Interviewer: A tryptophan sits on one of the target's helices, flanked by acidic residues. What protein is this?

Designer: An SMI1/KNR4 family protein from Streptomycetaceae, paired here with an 87-residue minibinder. Every structure and binding outcome we discuss is computed rather than measured.

Interviewer: The target sequence is: MAASAITGVGPGAEPSTALPRVLIGGDGMMGIMKSLAVAGLRIVEGWTAPDGLLPPTVTSQAPSVPSEDGRVEAMLDFLDPQLHEKANADWYRLSVEGGLFSGTDCRFLIALHPGQDRLARWHCVELQSEWDIMGKGADGLLGSAPYRPEFSMLSLDGNVLCFATTWEHAISTSVLKAPHRSQVLREWAEDLTDGTMDDMGDPDEAPLSLAARRWLDRL

The starting binder is: MILRIKMPSRKKAWKIKRKLRKLFLENGYALSGHKGKLNADLKPLTDEKGEFILEVTIYDEKGELIPLDSQEKKIKEILEKIKEVVK

What is the expected affinity change for the binder mutation K11E?

Designer: A decrease. K11, on the binder's first helix, lies against the target's D191 and forms a salt bridge with its D194. With glutamate there, no reliable binding arrangement emerges, probably because the acids repel. K11 stays.

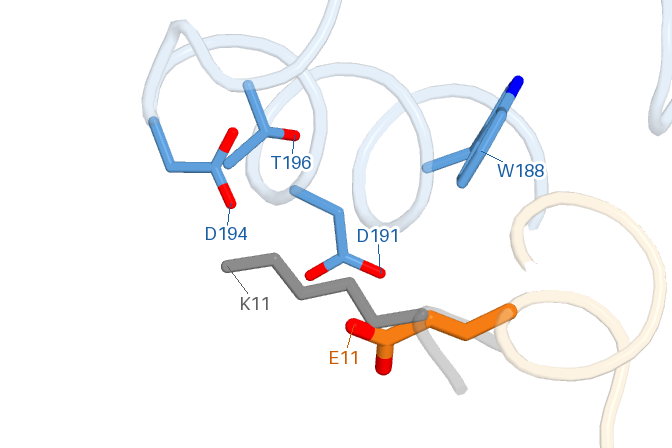
K11E beside target W188, D191, D194 and T196, with the old side chain gray, the new one orange and target residues blue. Here and below, any dashes link polar atoms that lie close in one sampled model; the discussion ignores those that don't recur across predictions.

Interviewer: Should T46V be avoided?

Designer: Not necessarily; it's predicted to be neutral. This second-strand residue hydrogen bonds to target S64 through its backbone, which valine does too. The binder shifts and its L45 leaves target P63. With no gain, T46 stays.

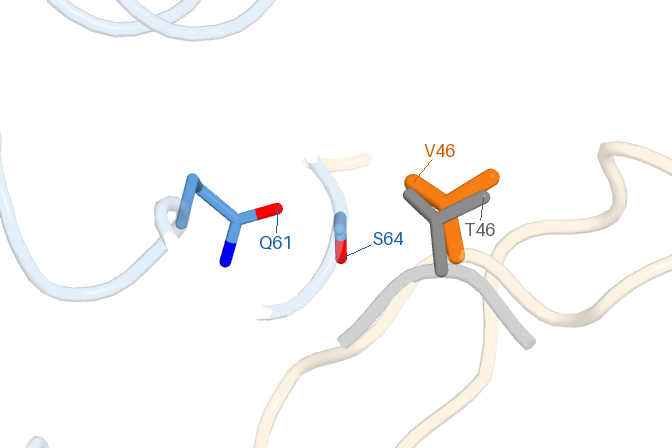
T46V beside target Q61 and S64.

Interviewer: What verdict would you give K17Q+L31V?

Designer: Favourable; predicted binding goes up. In a binder loop, V31 keeps the backbone hydrogen bond to target Q116 and also nestles against it. Position 17, on the helix, has no lasting contact either way. As the binder shifts, its R4 pairs with target E168 and its L25 reaches target D117. Neither mutation is isolated, and both carry forward.

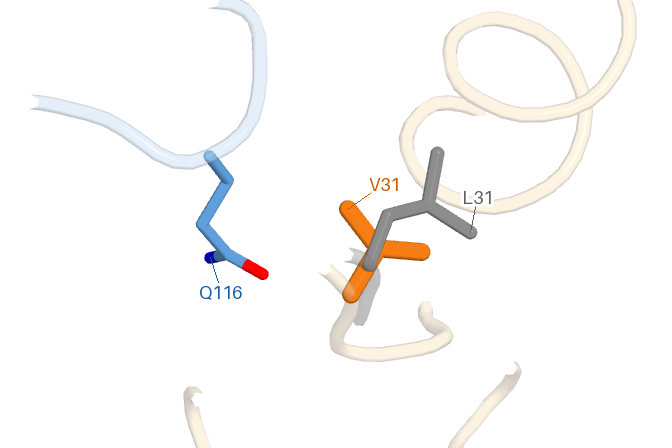
L31V beside target Q116.

Interviewer: Is W14Q+K43N predicted to strengthen or weaken binding?

Designer: To weaken it greatly. The binder's helical W14 fits among target T57, S60, W188 and M197. Its second-strand K43 forms a salt bridge with target E150 and hydrogen bonds to T165 and T166. Without that ring and that charge, the binder can't be placed with confidence, though this round doesn't separate the two losses.

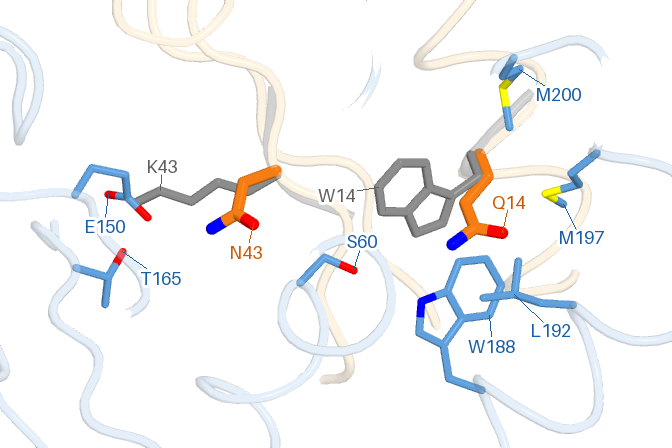
W14Q+K43N laid onto the earlier pose, with target residues including S60, E150, T165, W188 and M197.

Interviewer: How is affinity expected to change with I2V+L45Q?

Designer: It falls. On the first strand, I2 rests against target E168, a contact valine doesn't hold. On the second, L45 covers target P63 and W167, whereas glutamine only grazes Q61, P63 and S64. Lost nonpolar packing is a plausible cause, at either position.

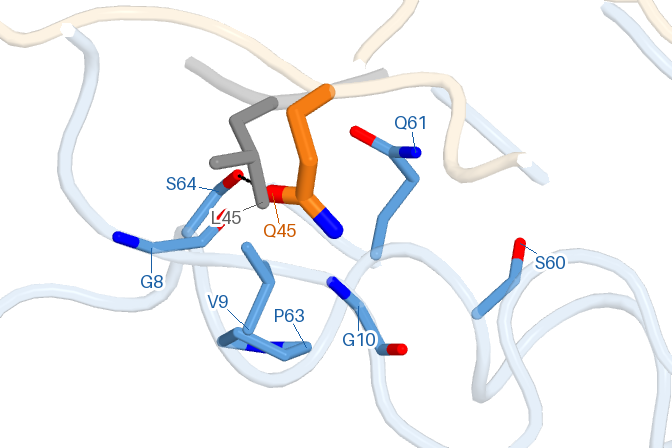
L45Q with target residues including S60, Q61, P63 and S64.

Interviewer: Is I2M+W14Q one to avoid?

Designer: Yes, modelled binding drops sharply. Methionine loses the contact with target E168, and Q14 retains only target W188 from the tryptophan's pocket. Both variants containing W14Q fare very badly, which suggests the broad aromatic ring matters, although that mutation never appears alone.

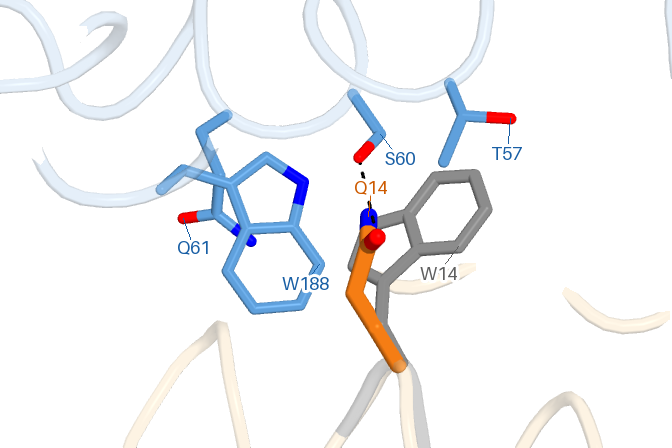
W14Q with target T57, S60, Q61 and W188, the old binder laid onto the new pose.

Interviewer: What's your verdict on L25K+H34L?

Designer: Very unfavourable; predicted binding goes far down. L25, on the helix, lies against target Q116 and D117, while lysine merely brushes Q116. In the loop, H34 also leans on target Q116, while leucine just skims S144. The binder's V31 loses its hold too, so the pair seems to undo the grip around target Q116.

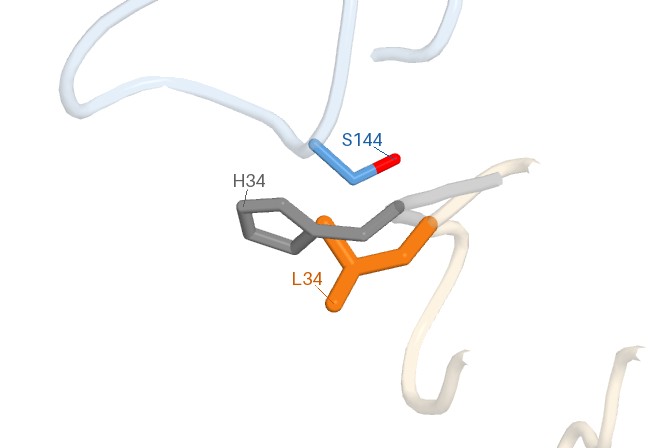
H34L near target S144, the old binder laid onto the new pose.

Interviewer: Would F52Y+E55Q strengthen or weaken binding?

Designer: It's predicted to strengthen it greatly, and both mutations join the best design so far. The contacts don't readily explain why. Both sit on the third strand, where position 52 has no stable target contact and Q55 loses glutamate's faint touch on target W167. The binder shifts, its K11 and K15 gaining hydrogen bonds to the target backbone while its R4 and R10 each lose a salt bridge. Removing a negative charge may suit this acidic site, but neither mutation can claim the credit.

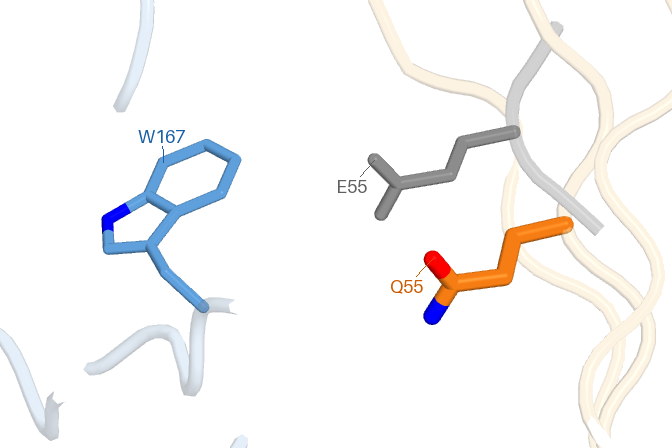
E55Q near target W167.

Interviewer: What affinity change is expected from N39K+T46V?

Designer: A large decrease. On the second strand, K39 reaches target A145 where asparagine had no regular partner, while V46 loses threonine's hydrogen bond to target Q61. The binder docks differently. T46V was neutral earlier, but in a design without that bond to Q61, so N39K needn't be solely responsible.

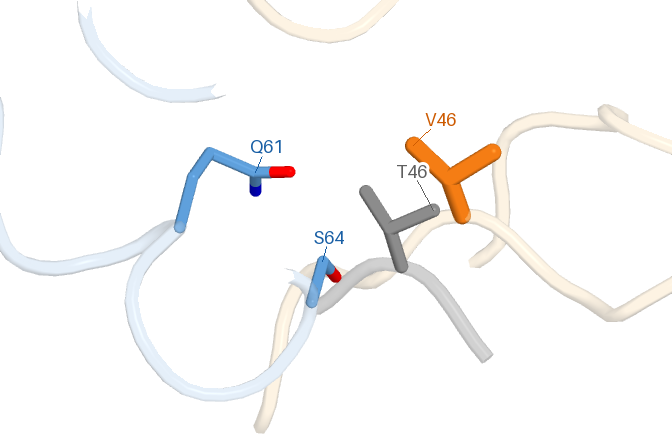
T46V with target Q61 and S64.

Interviewer: Should a designer steer clear of R18P+Y59M?

Designer: Yes, computed binding plunges. The helical R18 hydrogen bonds to the backbone of target D117 and M200 and pairs with D202. Proline offers only packing, against target L119, M197 and M200, and may distort the helix. On the third strand, Y59 lies over target A145 and P146, while methionine scarcely reaches A145. The binder again sits differently.

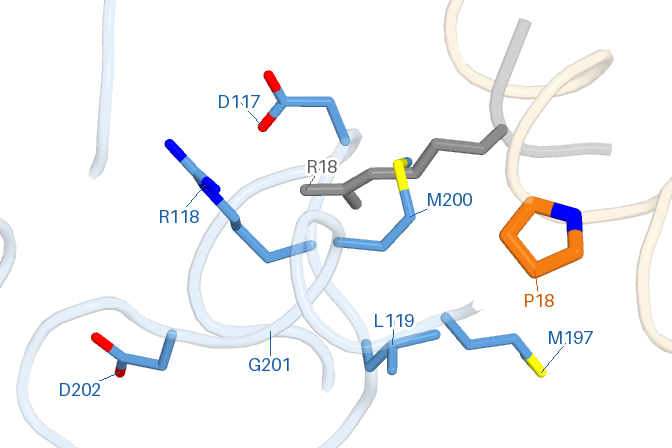
R18P with target residues including D117, L119, M197, M200 and D202.

Interviewer: How would you judge L25I?

Designer: Favourable; predicted binding rises, and I25 is kept. It touches the same target residues as leucine, Q116 and D117, so its branching may simply fit better. As the binder shifts, its I2 regains target E168 and its R10 regains the salt bridge to target E187, though some other helix contacts go.

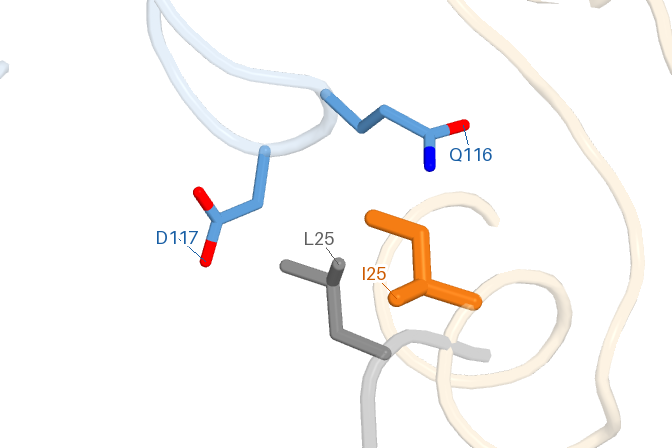
L25I beside target Q116 and D117.

Interviewer: Is L45A predicted to strengthen or weaken binding?

Designer: To weaken it severely. Leucine rests on target W167, while alanine makes no lasting contact, and new hydrogen bonds elsewhere don't compensate. Together with the glutamine variant, this suggests that position 45 needs a nonpolar side chain long enough to reach the ring.

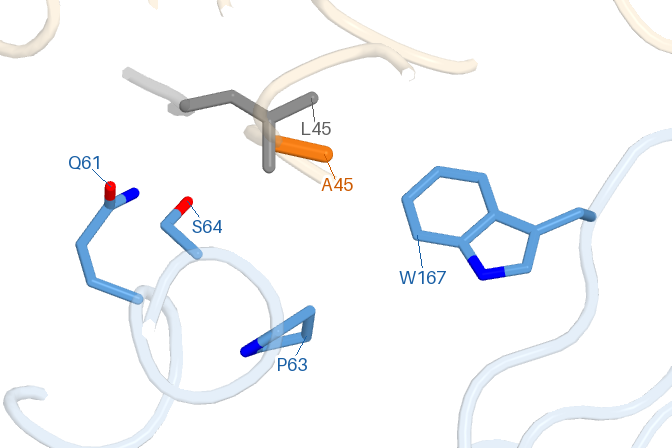
L45A with target Q61, P63, S64 and W167.

Interviewer: What is the expected affinity change for R18W+G33S?

Designer: A steep decrease. Tryptophan spreads over target D117, R118, L119, M197 and M200, but gives up arginine's hydrogen bond to the D117 backbone. In the loop, glycine hardly meets the target, whereas serine touches its L141 and bonds to the G143 backbone. More contact needn't mean a better design: arginine's charge and bonding, or glycine's flexibility, may be worth more.

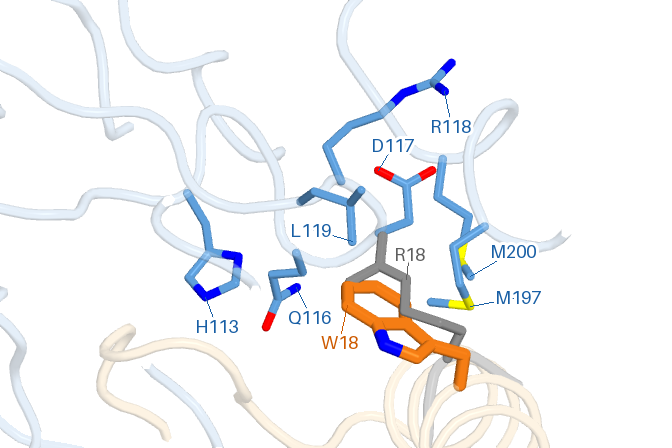
R18W with target residues including D117, R118, L119, M197 and M200.

Interviewer: Should K15I be avoided?

Designer: Yes, predicted binding drops heavily. From the helix, lysine stretches across target M197 and M200, and isoleucine holds neither. Lysine's long carbon chain probably supplies reach that a shorter, branched residue lacks, and its charge may also suit the acidic surroundings.

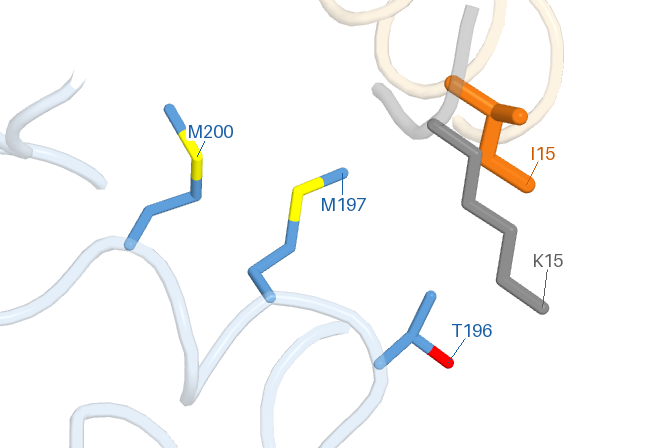
K15I near target T196, M197 and M200.

Interviewer: What verdict does R21S+D41L get?

Designer: Strongly unfavourable; modelled binding falls a long way. The helical R21 lies against target D117, and serine leaves it, only grazing T17. On the second strand, L41 keeps aspartate's contact with target S144 and packs against E150, removing a close pairing of like charges. Any relief may be outweighed by losing the arginine, but the effects aren't separated.

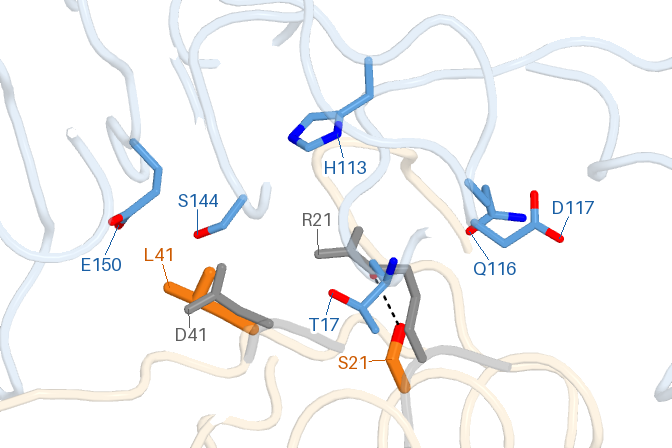
R21S+D41L with target residues including T17, D117, S144 and E150.

Interviewer: Does V31S strengthen or weaken predicted binding?

Designer: It weakens it greatly. Serine keeps the loop's backbone hydrogen bond to target Q116 but loses valine's packing there. The original leucine also lacked that packing, so a compact, branched, nonpolar side chain seems to fit best.

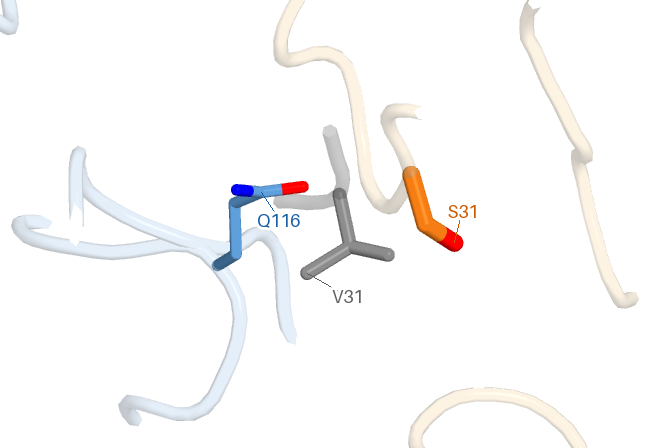
V31S beside target Q116.

Interviewer: Which design comes out best overall?

Designer: The one carrying K17Q+L25I+L31V+F52Y+E55Q, which is predicted to bind far better than the start, with a confidently modelled interface. Its sequence is: MILRIKMPSRKKAWKIQRKLRKLFIENGYAVSGHKGKLNADLKPLTDEKGEYILQVTIYDEKGELIPLDSQEKKIKEILEKIKEVVK

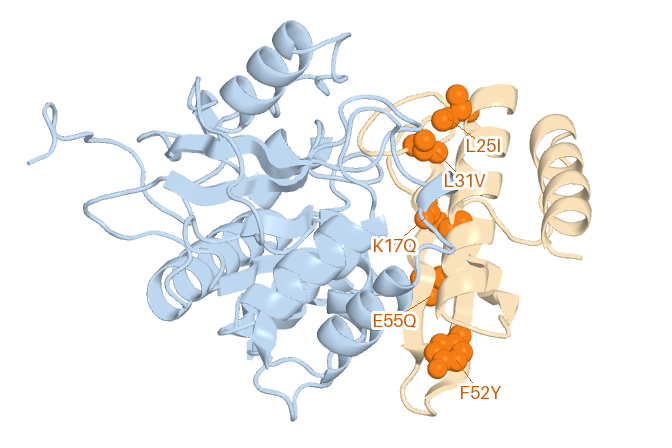
The whole final complex, with the target pale blue, the binder pale orange and side chains that differ from the start as orange spheres.

Interviewer: So what does this target want from a binder?

Designer: The predictions favour a helix with a large aromatic residue, W14, set against target W188 and M197 and surrounded by long, positive side chains. The binder's R10 and K11 meet target E187, D191 and D194, its K15 lies across the methionines, and its R18 and R21 reach target D117.

Around target Q116, they favour branched nonpolar residues, I25 and V31. On the binder's second strand, they favour leucine at 45 against target W167, alongside K43 paired with target E150 and backbone hydrogen bonds to target Q61 and S64.

They argue against an acid at binder position 11, isoleucine at 15, serine at 31 and alanine at 45. Less directly, since the evidence comes from paired mutations, they also argue against replacing W14 or R18, even when the replacement touches more of the target.